# Mutating a nanobody against a DUF1508 protein

An isoleucine on a target strand marks the spot where the nanobody's framework, CDR2 and CDR3 converge. The target is a DUF1508 domain-containing protein from Bradyrhizobium. Every structure and every effect on binding here is computed, not measured.

Target sequence: MTSSPNDHFVVTYQQGERPDRWSWEIRRRSKPLGIKMTGDGYQSDSAARFAGKQALADFLAELSKEEKLPRK

Starting nanobody: QVQLQESGGGLVQAGESLRLSCAASGGTSSISIMGWFRQAPGKEREFVASIFISGGRRYAMDFVKGRFTISRDNSKNTLYLQMNSLKPEDTAVYYCAAPLRYSALPYERSFDYWGQGTQVTVSS

Co-folded model of the target and the binder:
Amino acid sequence: MTSSPNDHFVVTYQQGERPDRWSWEIRRRSKPLGIKMTGDGYQSDSAARFAGKQALADFLAELSKEEKLPRK
Amino acid sequence: QVQLQESGGGLVQAGESLRLSCAASGGTSSISIMGWFRQAPGKEREFVASIFISGGRRYAMDFVKGRFTISRDNSKNTLYLQMNSLKPEDTAVYYCAAPLRYSALPYERSFDYWGQGTQVTVSS
């Protein structure tokens, strides 16, 4: 079974009470990932979103390599 | 050649806190990510958390979220793991690790340099 490229996505949010501190997180639509993947310390929503999308692309590329190996 | 040395392990009671440190030396300018793994007796070594040297990116297993915080010193040669609300199931040898080449996955086989480990024992 091949993972859909749209199964994973990036959300962004502000850190606590600091309006100039933004974060991203990678999530999976089909089921929880079991691992928290985040980035912090961005000055804006758009900066966090850009960085999060790059991190997602990196993760999906590595995940594609892993799916070609024997399980475990 | 990168060399990693863990410290800060010990015996604590459940609910207490402990901070682990990992000092990196040698050819550290090529390190892109550092992480923590742990191995309990009779179990395989498992990923705990990692931090990328640039970009502010962190990975952490869900079972430690909210209790463990990974961080790095501004000098970038020392990695920390702050462990709060410790439980007996956290008892393990904790290893610091770094990959030879860049990797975006939290798998043991992606890490090439390993410290000697530091024992954490949590009694009830």

Numbering is sequential along each chain, not by an antibody scheme. The isoleucine is target I35. CDR2 and the adjoining framework pair with its strand through backbone hydrogen bonds, while CDR3 lies against an acidic helix bearing target D58, E62 and E66. Each mutant is built on the template, the best binder so far.

## 1. R57Q

R57, in CDR2, rests against target W24 and A55 and forms a salt bridge with target D58. Predicted consequence of R57Q: preserved binding. The template stays. Glutamine keeps only the tryptophan contact, which suggests that the salt bridge is dispensable.

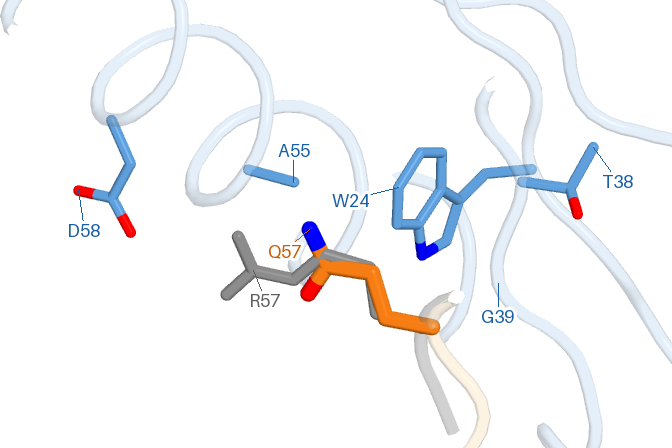
R57Q near target W24, A55 and D58, with the old side chain in gray, the new in orange and target residues in blue. Throughout, dashed lines are the polar contacts of just the one model drawn; a bond that most other predictions lack is treated as absent in the text.

## 2. R58K

R58, in CDR2, pairs its backbone with target T38 and its charge with target D40. For binding to the target, R58K is predicted to be neutral, and it is not adopted. Lysine loses the salt bridge but keeps the backbone hydrogen bond, probably the more important interaction.

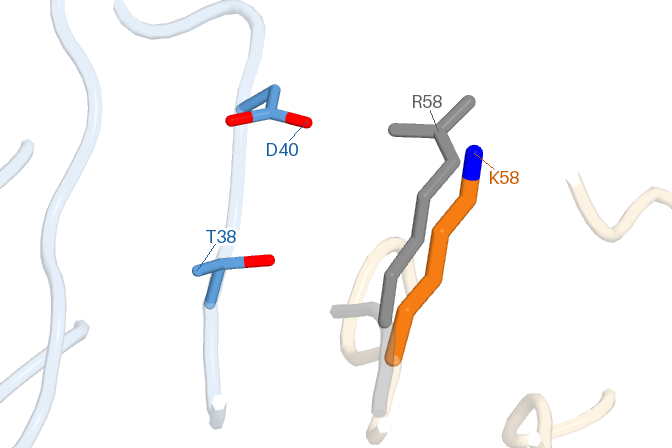
R58K beside target T38 and D40.

## 3. G55V+L105I+Y107S+R109G

G55, in CDR2, has no steady target contact. In CDR3, L105 touches target F59, E62 and E66, while Y107 leans on that last glutamate and R109 forms a salt bridge with it. The variant is annotated as affinity-lowering in the prediction and is dropped. The model cannot place it reliably. A weaker hold on the helix is plausible, but no single mutation can be blamed.

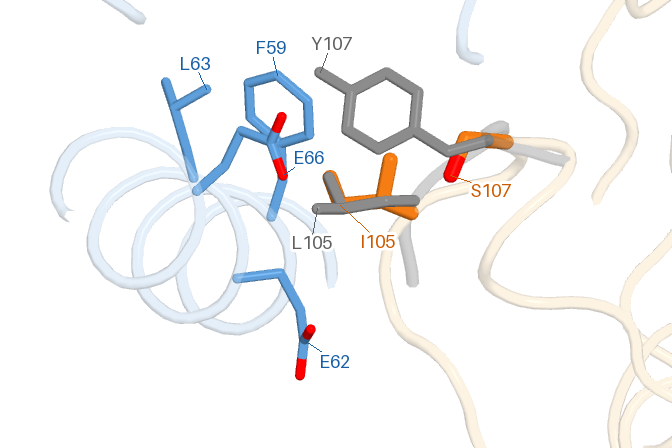
L105I+Y107S near target F59, E62, L63 and E66, with the mutant laid onto the template's pose.

## 4. F52P

F52 sits in CDR2 without consistently touching the target. Predicted consequence of F52P: weakened binding. The template keeps F52. No dependable pose emerges, and lost contacts do not explain the result. Proline restricts the backbone and lacks an amide hydrogen, so it may distort CDR2.

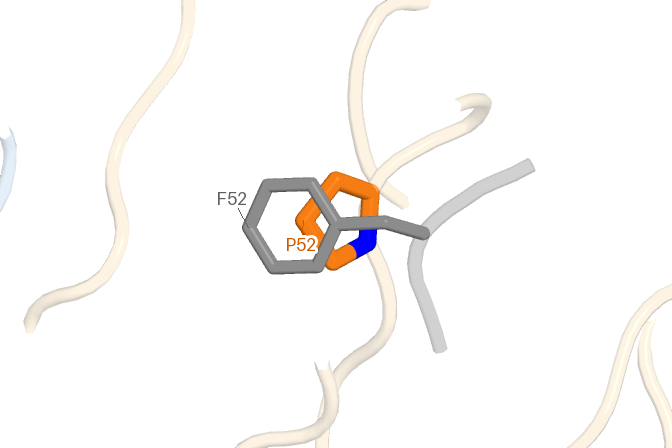
F52P, with no target residue close enough to draw.

## 5. P106A

P106, in CDR3, lies against target I35. For binding to the target, P106A is computed to be detrimental, so proline stays. The mutant's placement is uncertain. The proline ring may both cover the isoleucine and hold the loop in shape.

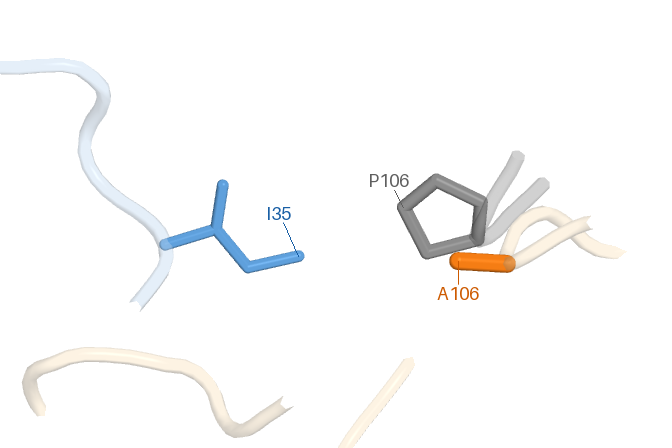
P106A beside target I35, with the mutant laid onto the template's pose.

## 6. Y102S+S103G+L105R+Y107W

Along CDR3, Y102 hydrogen-bonds to target D58, S103 grazes target E62, L105 meets target F59, E62 and E66, and Y107 rests on target E66. This variant is annotated as lowering predicted affinity and is set aside. It has no reliable pose. A more flexible loop or a charge at the leucine's position could be responsible, but these effects are not separated.

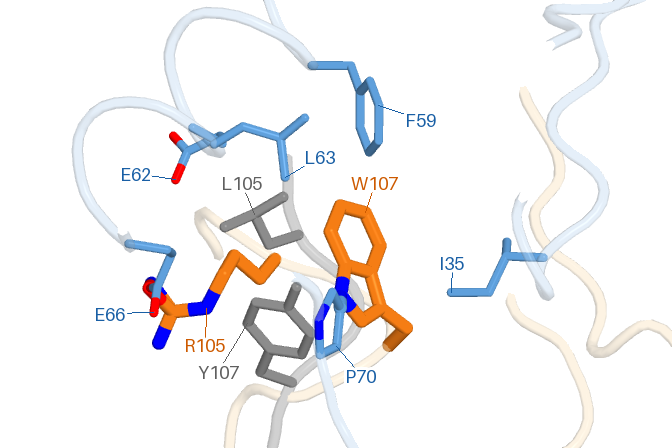
L105R+Y107W among target I35, F59, E62, L63 and E66.

## 7. R57N

The template's R57 spans target W24, A55 and D58. Modelled consequence of R57N: weakened binding. Arginine stays. The mutant's contacts cannot be assigned with confidence. Since uncharged glutamine is tolerated, the likelier problem is reach: asparagine is one methylene shorter and may miss the tryptophan.

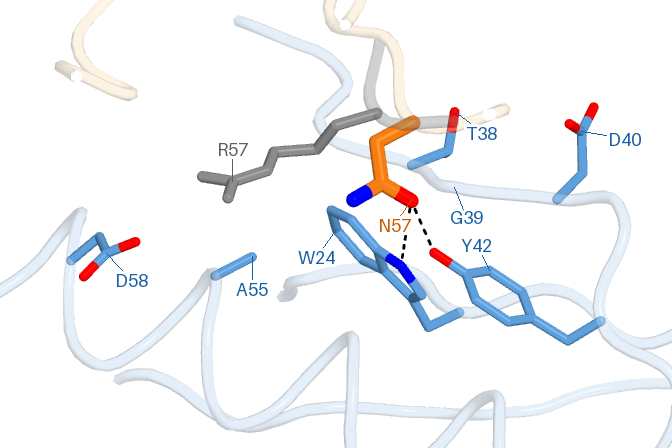
R57N near target W24, Y42, A55 and D58.

## 8. Y107S

Y107 lays its ring against target E66. For binding to the target, Y107S is expected to be neutral, and the template is unchanged. Serine only brushes the glutamate, so the ring seems to add little. The loss in mutant 3 therefore probably involves its other mutations.

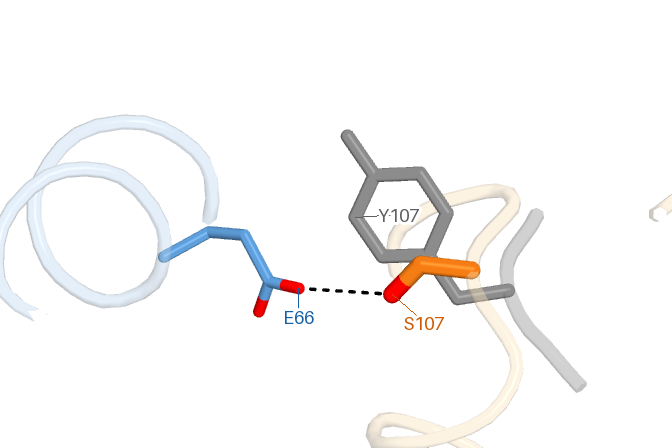
Y107S beside target E66.

## 9. Y59R

Y59, in CDR2, covers target I35 and M37. Variant Y59R is annotated as affinity-lowering by the model and is discarded. No trustworthy pose is found. A charged, flexible side chain is probably a poor substitute for an aromatic ring on this hydrophobic patch.

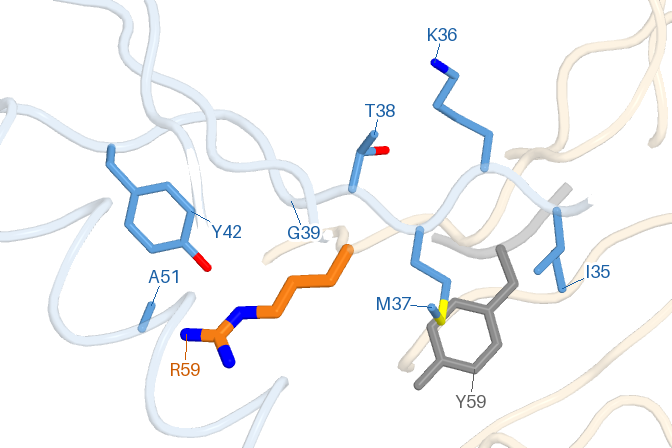
Y59R near target I35, K36 and M37, with the mutant laid onto the template's pose.

## 10. S110Y

S110, in CDR3, makes no lasting contact with the target. Predicted consequence of S110Y: strengthened binding. This mutant becomes the template. Tyrosine hydrogen-bonds to target E66, apparently carrying a hydroxyl to where serine cannot reach. Elsewhere, binder D62 gains a hydrogen bond to the backbone of target G34, and binder Y102 settles against target D58.

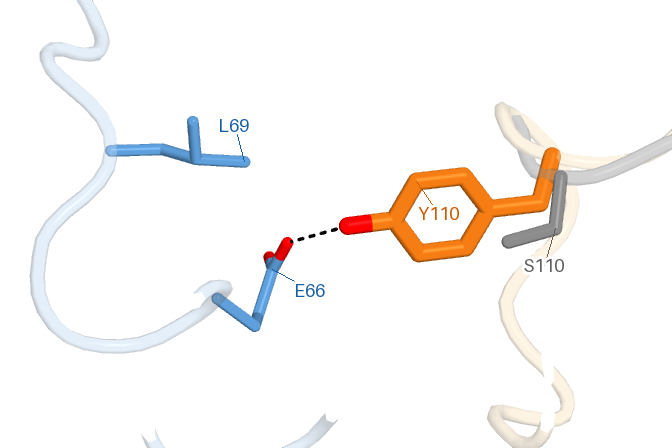
S110Y near target E66 and L69.

## 11. R57I

R57 still lies on target W24 and A55 and pairs with target D58. For binding to the target, R57I is predicted to be strongly detrimental, and it is rejected. The model gives no firm pose. With glutamine tolerated and asparagine not, this position seems to need a long side chain that is slender near the backbone, exactly where isoleucine branches.

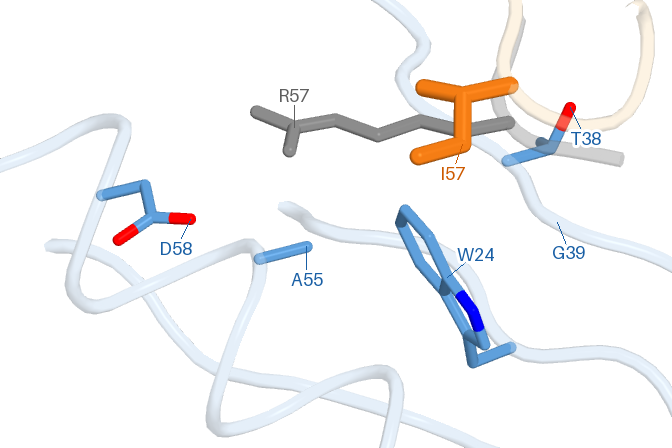
R57I near target W24, A55 and D58.

## 12. P99A

P99, near the start of CDR3, has no steady partner on the target. Variant P99A is annotated as affinity-enhancing in the prediction and becomes the template. Alanine has no steady partner either, but other contacts shift. Binder S103 and the backbone of A104 gain hydrogen bonds to target E62, and A104 also meets target F59. Binder R57 loses its salt bridge, and P106 leaves target I35. The benefit looks indirect, perhaps from letting the loop resettle on the helix.

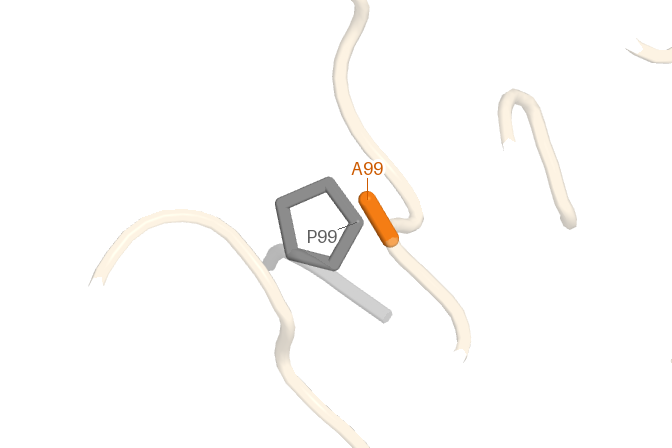
P99A, with no target residue near enough to show.

## 13. G55D+R58K+Y102F+Y107R

In the current template, the G55 backbone hydrogen-bonds to target Y42, and R58 engages target T38 and D40. Y102 touches and hydrogen-bonds to target D58, and Y107 rests on target E66. Computed consequence of these mutations: strengthened binding. All four enter the template.

Binder D55 only skims target Y42, K58 keeps just the backbone pairing, and F102 keeps its packing without the hydrogen bond. R107 retains the contact with target E66 and adds a salt bridge. The R57 salt bridge and the P106 contact return, while S103 and A104 lose their hold on target E62. Extra positive charge facing the acidic helix is a plausible cause, but Y107R is not tested alone.

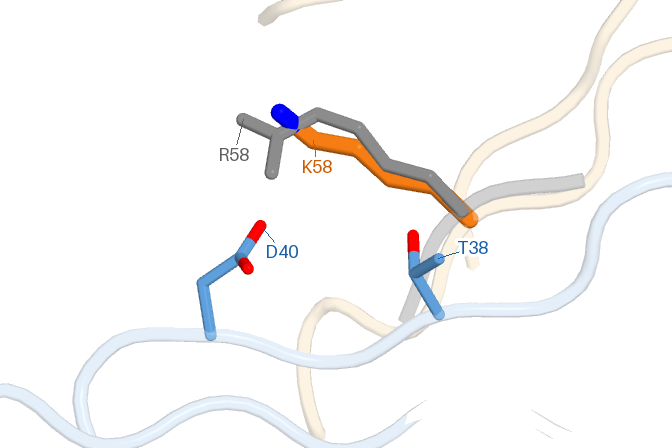
The R58K mutation of this set, beside target T38 and D40.

## 14. D55Y+Y59L+S103A+P106Y

D55 and S103 lightly touch target Y42 and E62, respectively. Y59 covers target I35 and M37, and P106 shares the isoleucine. For binding to the target, the combination is modelled as strongly detrimental, and the template stands. The pose is unresolved. Changing both rings on target I35 may spoil the hydrophobic fit, although the other mutations could contribute.

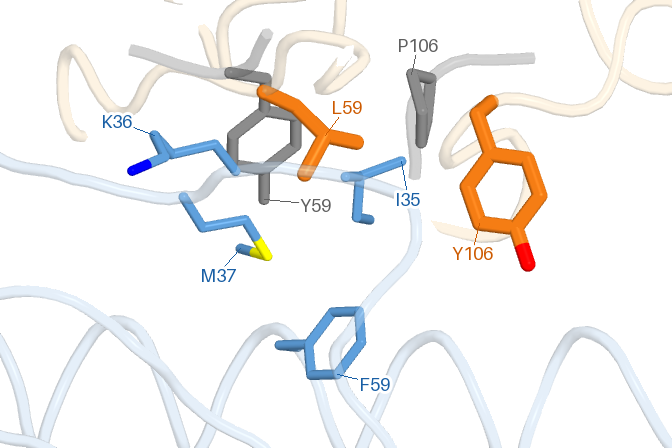
Y59L+P106Y near target I35, K36, M37 and F59.

## 15. Y59F+F102E+A104S+Y110D

Y59 sits on target I35 and M37, F102 on target D58, and A104 on target D58 and F59, while Y110 hydrogen-bonds to target E66. The variant is annotated as sharply lowering predicted affinity and is not kept.

The new phenylalanine preserves the tyrosine's contacts, and S104 touches target D58 and E62, but E102 and D110 make no steady contact. Binder R57 loses target A55, and L105 loses target L63. New salt bridges, from K58 to target D40 and from R107 to target E62, do not compensate. Repulsion between the added carboxylates and the acidic helix is a likely cause, though not an isolated one.

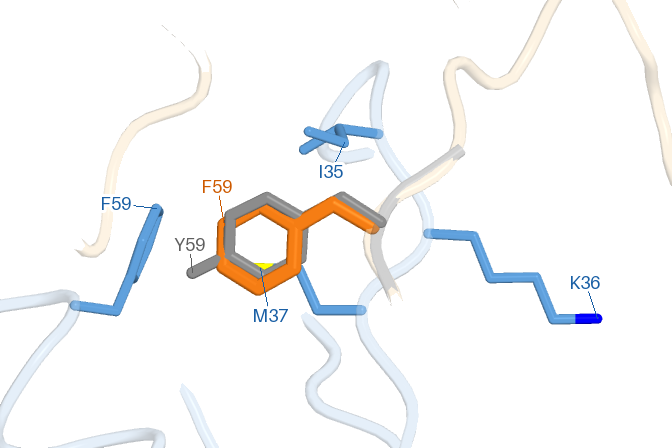
Binder Y59F near target I35, K36, M37 and F59.

## 16. D55T

D55, in CDR2, makes only glancing contact with target Y42. Expected consequence of D55T: preserved binding. Aspartate stays in the template. Threonine touches the tyrosine just as lightly, suggesting that charge matters little at this peripheral position.

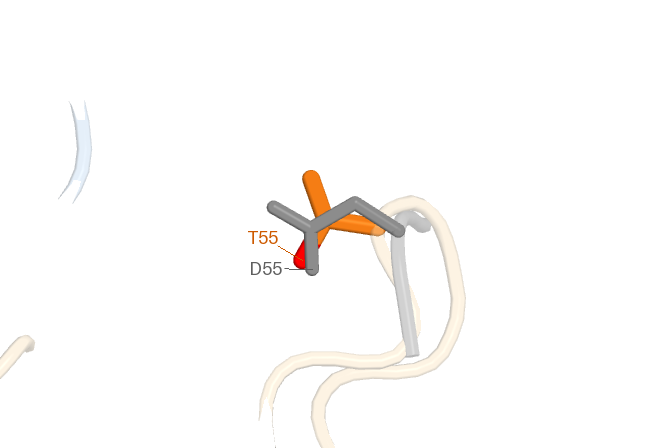
D55T, with no target residue within drawing range.

## 17. L105Y

L105 nestles among target F59, E62, L63 and E66. For binding to the target, L105Y is predicted to be detrimental, so leucine stays. Tyrosine touches the same residues, and binder S103 regains a hydrogen bond to target E62. The contacts do not explain the loss, though the larger, more polar ring may fit less comfortably.

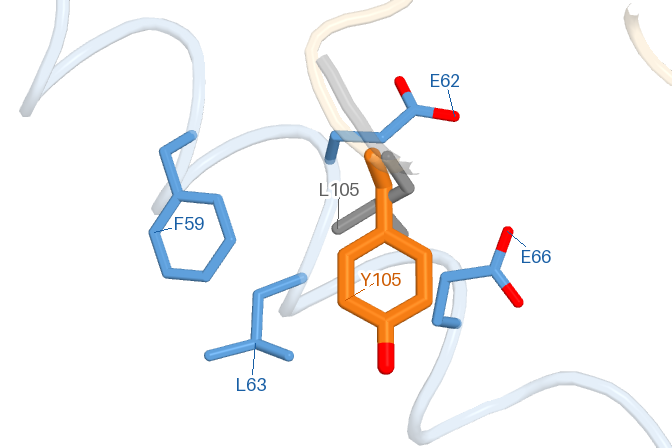
L105Y among target F59, E62, L63 and E66.

## 18. K58R

K58 pairs with target T38 through its backbone. Variant K58R is annotated as affinity-preserving by the model, and the template keeps lysine. Arginine restores the salt bridge to target D40, and binder A104 again touches target E62. As in mutant 2, that bridge appears to add little.

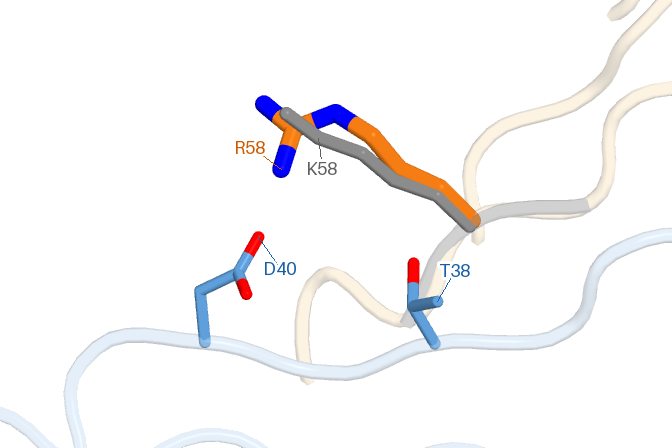
K58R beside target T38 and D40.

## The final design

The best design is mutant 13, which carries G55D+R58K+P99A+Y102F+Y107R+S110Y relative to the start. It is predicted to bind far better than the starting nanobody, and its interface is modelled with confidence.

Final nanobody: QVQLQESGGGLVQAGESLRLSCAASGGTSSISIMGWFRQAPGKEREFVASIFISDGRKYAMDFVKGRFTISRDNSKNTLYLQMNSLKPEDTAVYYCAAALRFSALPRERYFDYWGQGTQVTVSS

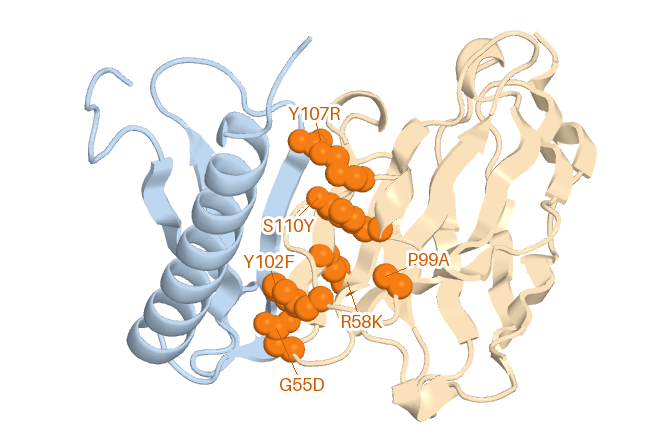
The final complex, with the target in pale blue, the binder in pale orange and the side chains that differ from the start as orange spheres.

## What this target wants from a binder

Along the strand, the predictions favor backbone pairing with hydrophobic cover. Binder positions 58, 60 and 62 pair with target T38, K36 and G34, and either lysine or arginine serves at 58. Binder Y59, M61 and P106 surround target I35, with an aromatic ring favored at 59 and proline at 106. Against target W24, position 57 appears to need a long side chain such as arginine or glutamine.

Along the helix, the predictions favor leucine at binder 105, with F102 and A104 lying on target D58. Hydrogen-bond donors and positive charges gather around target E66, supplied by R107, R109 and Y110. Of these, only Y110 has a predicted benefit shown on its own. Alanine is favored over proline at 99, probably through loop shape.

The predictions disfavor short or β-branched residues at binder 57, arginine at 59, proline at 52, tyrosine at 105 and alanine at 106. Acidic side chains facing the helix also look best avoided, although that inference rests on a combined mutant.